# Reshaping a minibinder against a TetR family regulator

The target is a TetR family transcriptional regulator, possibly just one domain of it: MEHRISHDNMDDLLKQLEEDYINALNNNQCENVEDFIEQFLFDSWDYNDRNIDMIKSVMSRYTQGEVYQTTFAGAFNEMVDHLQSKLSKLDKDNKYPMIHHNLGASILVAFVDGLVVQYYTGIYSVEDLREKTPQFKKTILAALCTDSLNE

The starting minibinder has 71 residues: MKFFFPYWLIKVLYYQAREAIKSSEEAIKNFIELAKEVKDKLSEENDEIKIGGLTIAEVIEIFIEEVEENQ

Here is the predicted structure of the unmutated complex.
């Protein structure tokens, strides 16, 4: 009955979405930043490959002004914030200055989005992305080690 | 992480639905077209993702129905 009330209201579904997403992050079994980033990369390749036509449609409507910048960016930033919290919990020893300065999730997603665009344009196949994941992971981790903010 | 992009998608549709209801009949029409297109193009893996016990497609249908009630 309580879930039926939630299913009849968009606002209740958004609240449930937030809880389910946070729970999915918390129930992730990775115990460190390195394994989590690797899993995030592979999961991103798989989802984007299987859903490319849908994603292109959303992006096309965004560029045509049918999806508002404020809704698109706002939803994205909320999701990145939760991802940042997860990375911060995994970086128990503050090994990564960029995570410590609340930029870790932004850096990770920026790399993934850039690589996904290269996938969309045919520069990389999904097989190429999978094969190169160790190098991408190493590069992302190196970027997270940047400590210019403490200089 | 499998859950980042599908959750992001639903949040986009939610906020877009709320803005459409406040804006105009044209905005409502554009939202319904977007939401139906997304629903029709979902891959099968999205059936494994539940939001409040509902699939992604079922959530999108609820958004469409609520927006249609405001036409």
């Amino acid at each position: 009955m309580e879930h039926r009330i939630s299913h009849d209201n968009m606002d209740d579904l958004l609240k449930q979405l937030e809880e389910d997403y946070i729970n999915a992050l918390n129930n992730n079994q990775c115990e460190n930043v390195e394994d989590f980033i690797e899993q995030f990369l592979f999961d991103s390749w798989d989802y984007n490959d299987r859903n490319i036509d849908m994603i292109k449609s959303v992006m096309s409507r965004y560029t045509q002004g049918e999806v508002y910048q404020t809704t698109f960016a706002g939803a994205f930033n909320e999701m990145v914030d939760h991802l940042q919290s997860k990375l911060s919990k995994l970086d128990k020893d503050n090994k990564y200055p960029m995570i410590h300065h609340n930029l870790g999730a932004s850096i990770l997603v920026a790399f993934v989005d850039g690589l996904v665009v290269q996938y969309y344009t045919g520069i990389y196949s999904v097989e190429d992305l999978r094969e190169k994941t160790p190098q991408f992971k190493k590069t992302i981790l190196a970027a997270l080690c940047t400590d210019s903010l403490n200089e | 992480m499998k859950f980042f992009f599908p959750y992001w998608l639903i949040k986009v549709l939610y906020y877009q639905a709320r803005e459409a209801i406040k804006s105009s009949e044209e905005a409502i029409k554009n939202f319904i077209e977007l939401a139906k297109e997304v629903k029709d193009k979902l891959s099968e893996e999205n059936d494994e993702i539940k939001i409040g016990g509902l699939t992604i497609a079922e959530v999108i249908e609820i958004f469409i129905e609520e927006v249609e009630e405001n036409q």

The site is mostly helical. The binder's first helix lies across target L17, Y21, F40, Y47, F72 and M79. Its second and third helices meet the stretch from target R50 to R61, and its fourth covers target M10 and L13.

Every structure and outcome here comes from computation, with no affinity measured. Each mutant is built on the best design so far and compared with it. Residues belong to the binder unless marked as the target's.

## The first helix and the surrounding loops

V12R/V38I/L54D is predicted to reduce binding sharply, and no reliable pose emerges. V12 grazed target F72 and A75, V38 rested on target M54, and L54 brushed target L13. Two new charges in these greasy surroundings may be costly, though the swaps cannot be separated.

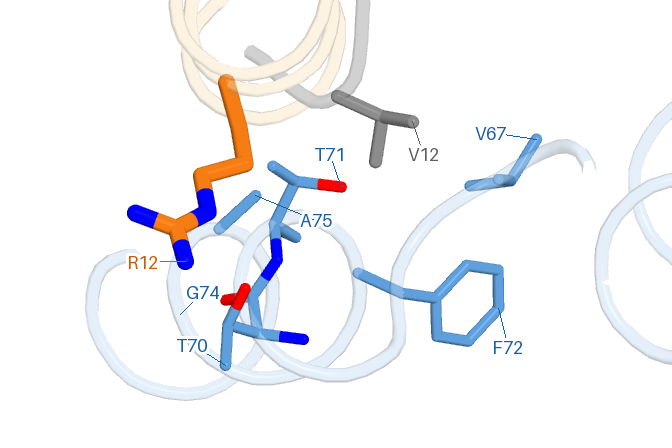
V12R laid onto the earlier pose near target V67, F72 and A75, with the old side chain gray, the new one orange and target residues blue. Only one of the repeated predictions is pictured each time, with dashes for its possible hydrogen bonds; the discussion ignores those that don't recur across predictions.

If K11V/Y15G/I51V is tested, it should come out level with the starting design. V11 gives up salt bridges to target E18 and E78 but packs against target F72 and A75. G15 loses the hydrogen bond to target E78, while V51 adds target Q16 to its contact with target L17. Those polar bonds seem dispensable, or else the new packing offsets them.

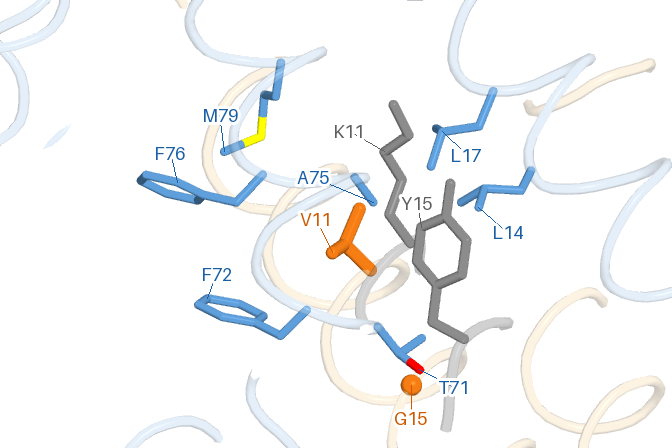
K11V and Y15G with target L14, T71, F72 and A75.

The A17P/L54R/F63Y variant is predicted to bind far less avidly, and its placement is uncertain. A17 and F63 both lay against target M10, and L54 sat near target L13. Proline can disrupt a helix, and the other swaps bring polar groups to a nonpolar patch, so any could be responsible.

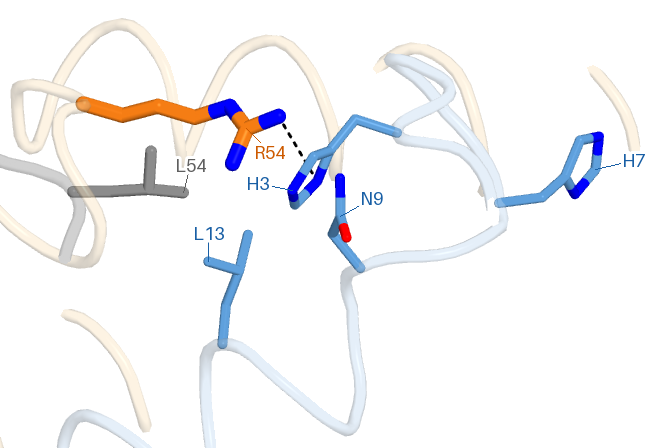
L54R with target H7, N9 and L13.

L9Y/L54I/V59I looks like a step backward in the model. Y9 extends from target M54 to Y47, I55 and V58, I54 settles on target L13, and I59 shifts from target L13 to L17. K11, however, loses its packing on target L14 and A75. The larger tyrosine may displace the first helix, but the contacts do not settle this.

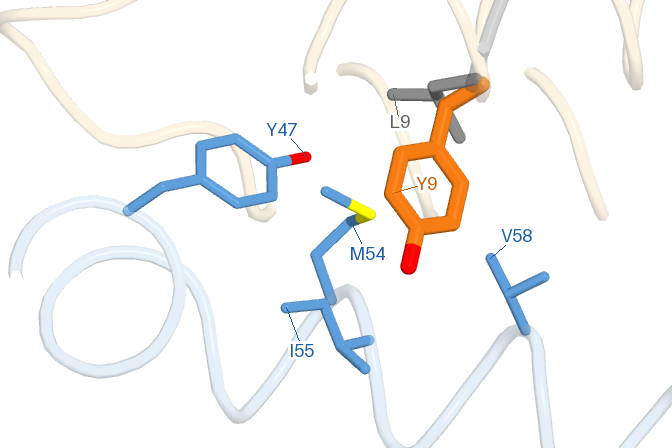
L9Y with target Y47, M54, I55 and V58.

## The edges of the site

With L34I/S43D/F63N, the predicted interaction loses a great deal of strength. I34 leaves target V58 for target E66 and V67, keeping target R61. D43 retains the backbone hydrogen bond to target N51 but loses serine's side-chain bond. N63 hardly reaches target M10, suggesting that a small amide cannot replace the ring that covered target M10 and L13.

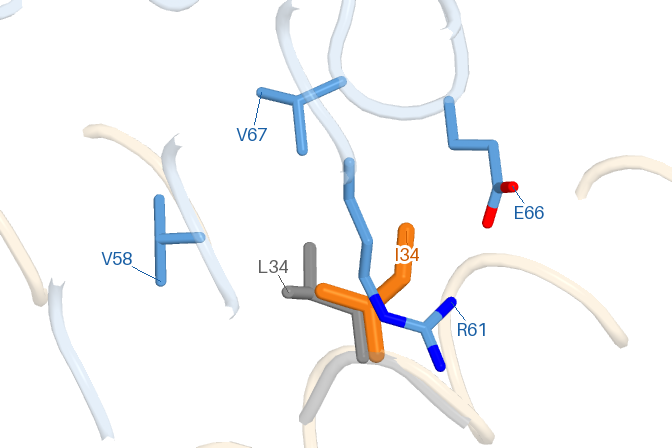
L34I with target V58, R61, E66 and V67.

What S43D/I51N/G52Q does to predicted binding is cut it severely, leaving no dependable pose. Besides replacing the serine again, it puts a polar group where I51 met target L17. G52 bonded through its backbone to target D20, and glutamine may not allow the same loop shape.

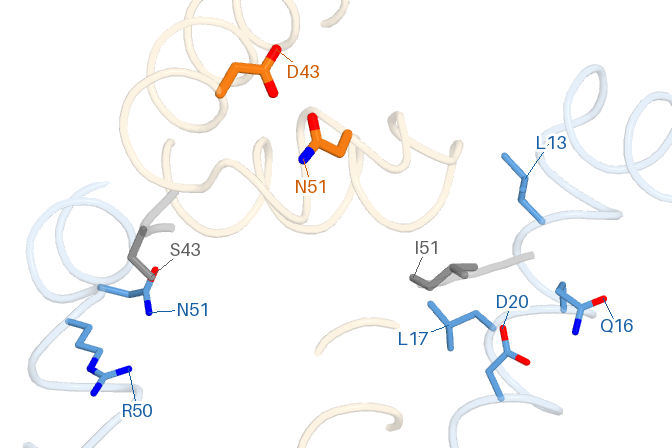
I51N and S43D laid onto the earlier pose near target L17, D20, R50 and N51.

K2R/R18M/I62L should finish even with the best design so far. R2 trades a backbone hydrogen bond to target D43 for a salt bridge and touches target Y47, but it also approaches the positive target R50. M18 keeps target M10 while losing the salt bridge to target D11, and L62 draws away from target L13. Gains and losses may cancel.

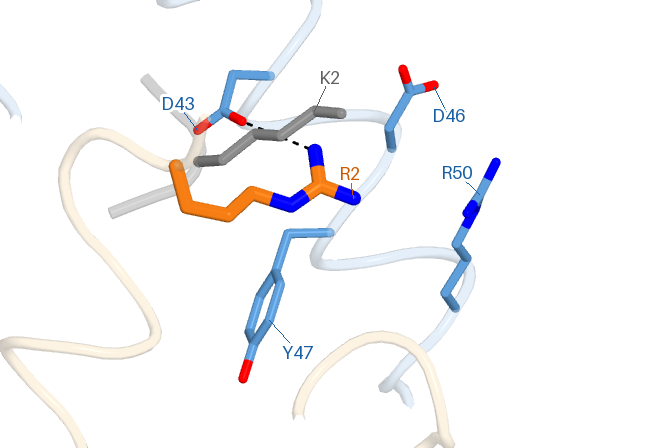
K2R with target D43, Y47 and R50.

The A17F/L42W/E66S variant is predicted to bind less avidly. F17 stays on target M10, and W42 packs against target M54. S66 abandons both the side chain and backbone of target M10 for a backbone hydrogen bond with target I5. S43 and E45 also lose hydrogen bonds to target N51, perhaps because the neighboring tryptophan crowds them.

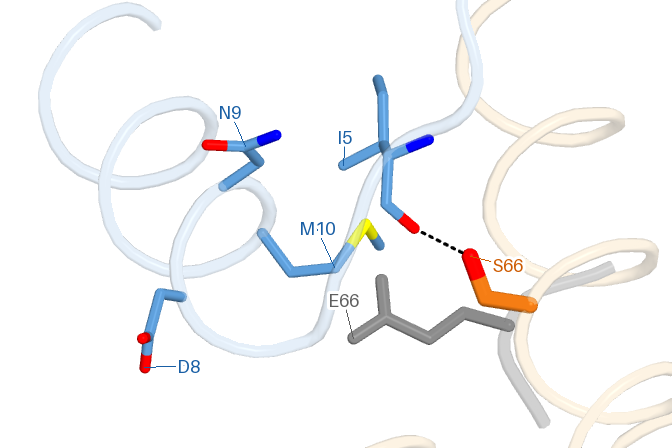
E66S with target I5, N9 and M10.

## Along the first helix and its neighbors

F4V/K11I/F63W looks like a major setback in the prediction, with no trustworthy pose. F4 nestled among target Y21, F40 and M79, a space valine would probably underfill. Tryptophan may be too large for F63's place on target M10 and L13. K11I removes salt bridges, but an earlier mutant tolerated that loss.

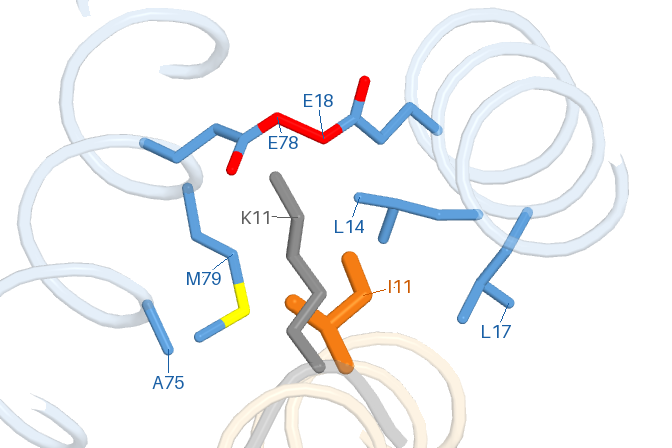
K11I with target L14, E18, A75 and E78.

The interaction modelled for A27G/K29E/E69D keeps its strength. A27 only skimmed target Y68, and none of the new residues makes a lasting target contact. Even the charge reversal at position 29 seems to matter little away from the interface.

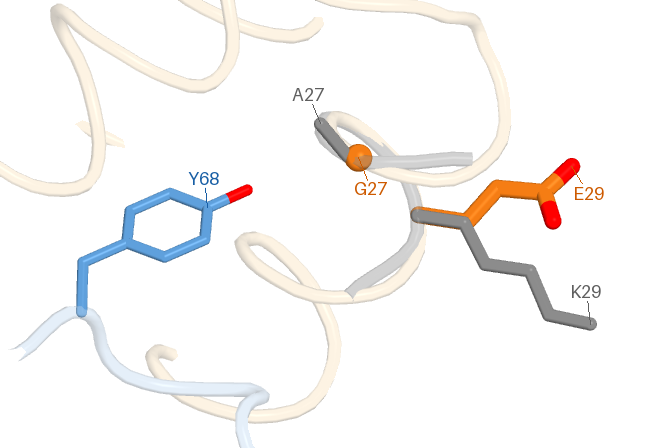
A27G and K29E with target Y68.

K11E/Q16I/A17F is computed to weaken binding greatly, and no convincing pose is found. E11 would face the acidic target E18 and E78, where lysine made salt bridges. I16 cannot reproduce glutamine's hydrogen bonds around target Y68 and T71, and F17 adds bulk beside target M10. Which change matters most is unresolved.

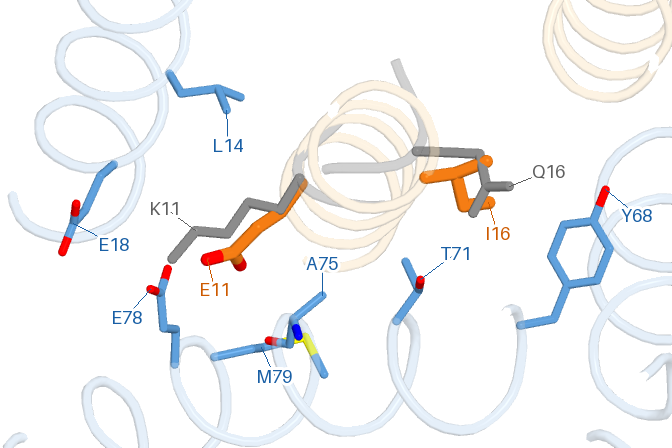
K11E and Q16I with target E18, Y68, T71 and E78.

If P6A/A27S/I62V is tested, it should roughly tie with the best design so far. A6 loosens its contact with target Y47, S27 still only skims target Y68, and V62 keeps target L13 while adding target N9. These positions appear to accept modest changes in size.

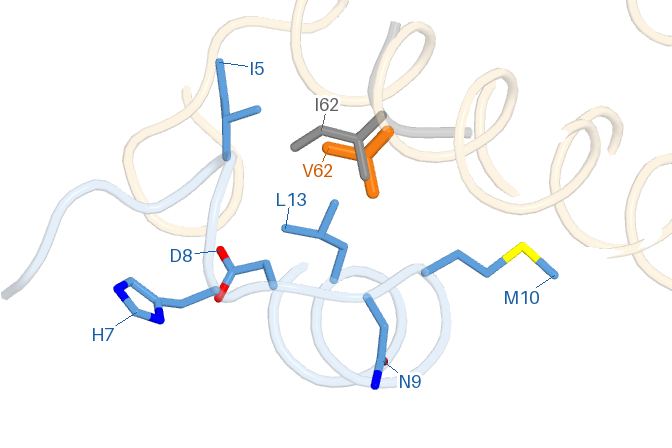
I62V with target N9, M10 and L13.

The F3I/Y15R/L34Y variant is expected to bind about as well as its parent, still the starting design. I3 moves from target A24 to L25 and F36. R15 replaces a hydrogen bond to target E78 with a salt bridge, and Y34 keeps target V58 and R61. Each new side chain does a similar job to the old one, which may explain the tie.

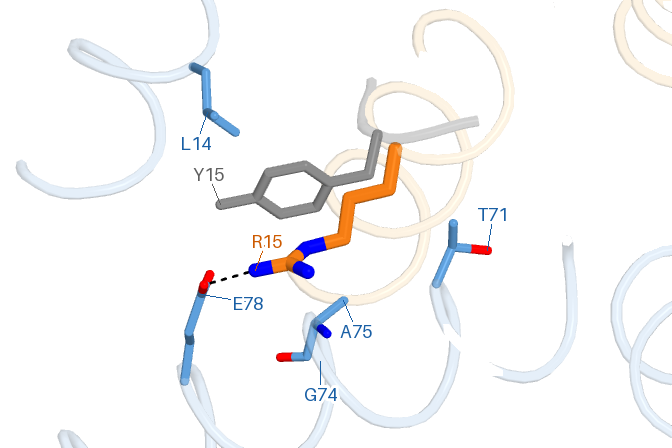
Y15R with target T71, G74, A75 and E78.

W8R/Y15D/Q16M looks like a computed improvement. W8 packed against target F72, A75 and F76, whereas R8 lies along target M79 and forms a salt bridge with target D113. D15 keeps only target T71, and M16 gives up glutamine's hydrogen bonds. Arginine's long stem and charged tip plausibly suit an acid beside nonpolar residues, though no mutant isolates that swap. All three carry forward into the new best design so far.

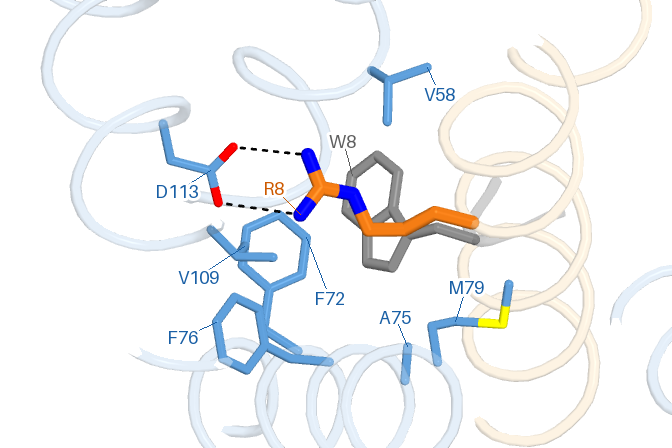
W8R with target F72, F76, M79 and D113.

## The two ends of the site

The predicted interaction of Y14F/E66D/Q71P loses much of its parent's strength, and the pose becomes unreliable. F14 lacks the hydroxyl that bonded to target D11. The shorter D66 may not reach target N9 and the backbone of target M10 as glutamate did. Q71 had no lasting contact, so the first two swaps are the likelier causes.

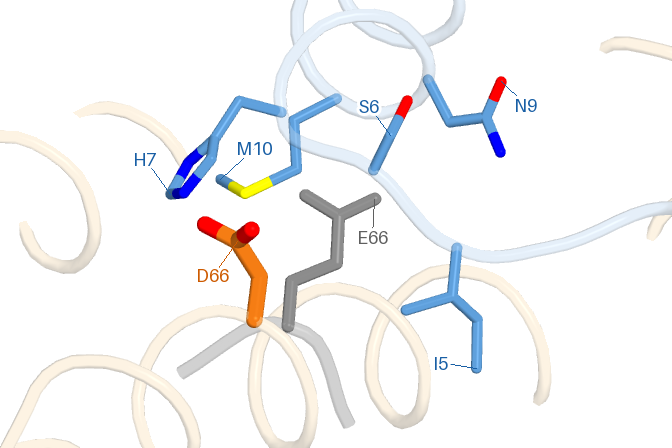
E66D with target S6, N9 and M10.

What M1N/P6I/E45I does to modelled binding is essentially nothing. N1 leaves target L25 but hydrogen-bonds to target Q39, and I6 stays on target Y47. I45 loses its packing on target R50 and its hydrogen bond to target N51, while K2 gains a salt bridge to target D46. The exchanges seem to balance.

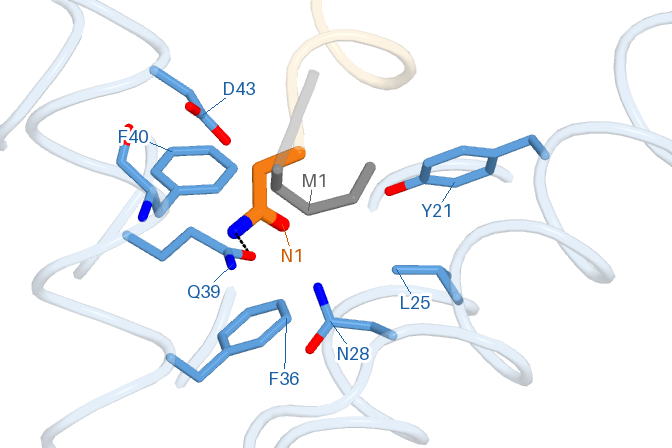
M1N with target L25, F36, Q39 and D43.

P6I/K11D/L42V should come out level with the best design so far. I6 again rests on target Y47, and V42 loses an already faint contact. D11 keeps target A75 but gives up target L14 and the salt bridge to target E78. An acid is evidently tolerated here in this background, which cautions against blaming K11E alone for the earlier loss.

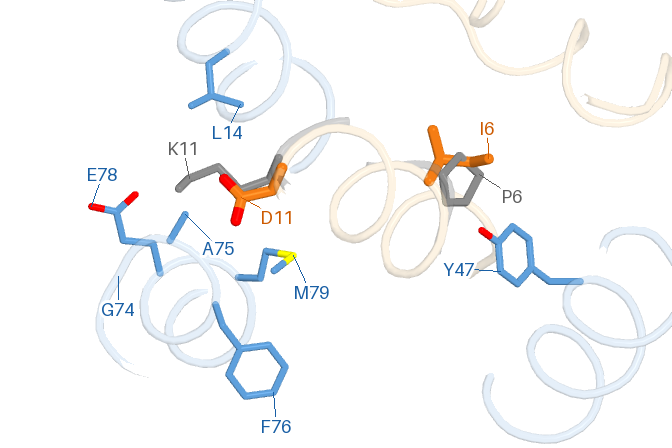
K11D and P6I with target L14, Y47, A75 and E78.

The F4P/P6N/E69D variant is predicted to bind less avidly. P4 keeps target Y21 and touches target A24, but leaves target F40, M79 and V109. M1 also loses its nonpolar packing. N6 adds a hydrogen bond to target Y47, and D69 eases off target R4. Both mutants lacking F4 fall behind, suggesting that its ring anchors this end.

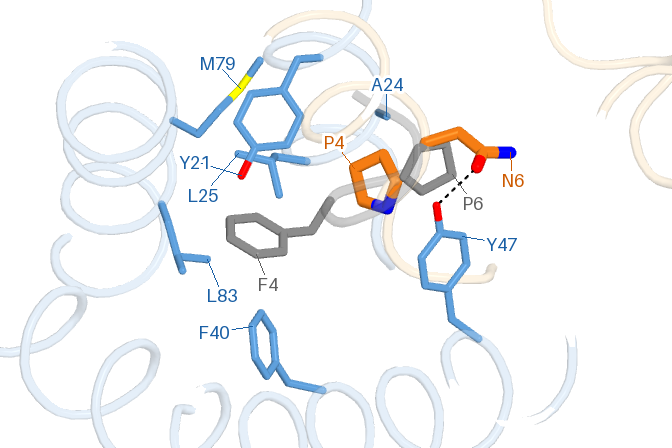
F4P and P6N with target Y21, F40, Y47 and M79.

V12M/N30D/I51V looks like a large improvement in the prediction, and all three swaps are kept. M12 rests on target F72 as valine did, and its flexible chain may fit more closely. D30 loses a backbone hydrogen bond to target R61, though its charge could complement that arginine. V51 adds target L13 to its contacts with target Q16 and L17. I51V also appeared in a neutral mutant, and these small contact changes do not explain so large a gain.

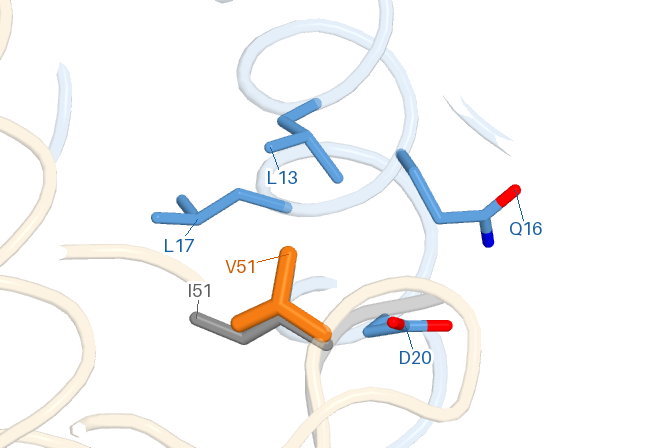
I51V with target L13, Q16 and L17.

## The whole interface

The overall best design combines W8R/Y15D/Q16M with V12M/N30D/I51V. It has a confidently modelled interface and is predicted to bind far better than the start.

Its sequence is: MKFFFPYRLIKMLYDMAREAIKSSEEAIKDFIELAKEVKDKLSEENDEIKVGGLTIAEVIEIFIEEVEENQ

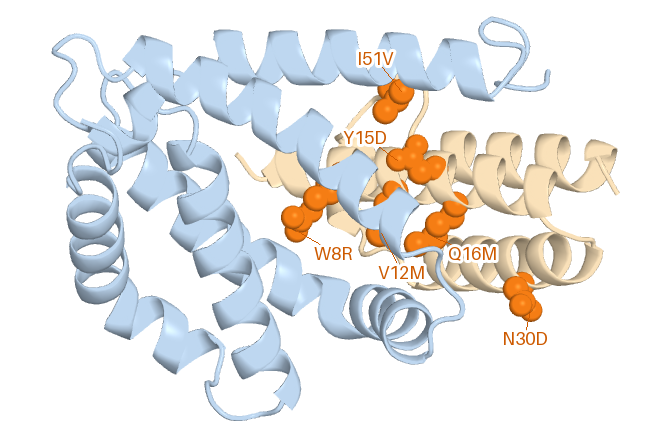
The final complex, with the target pale blue, the binder pale orange and the side chains that differ from the start as orange spheres.

The predictions favor a first helix with an aromatic ring at position 4 against target Y21, F40 and M79, arginine at 8 reaching target D113, and methionine at 12 on target F72. Around target M10 and L13, they favor a small residue at 17 and nonpolar V51, L54 and F63. They also favor keeping the hydrogen bonds from Y14 to target D11, S43 to target N51, and E66 to the backbone of target M10.

Positions 6, 15 and 62 accept varied side chains, and the salt bridges at 11 appear optional. The predictions argue against charge at 54, arginine at 12, bulk or proline at 17, aspartate at 43, a shorter side chain at 66, and replacing F4 or F63. Because swaps always came in groups, each of these preferences remains an inference.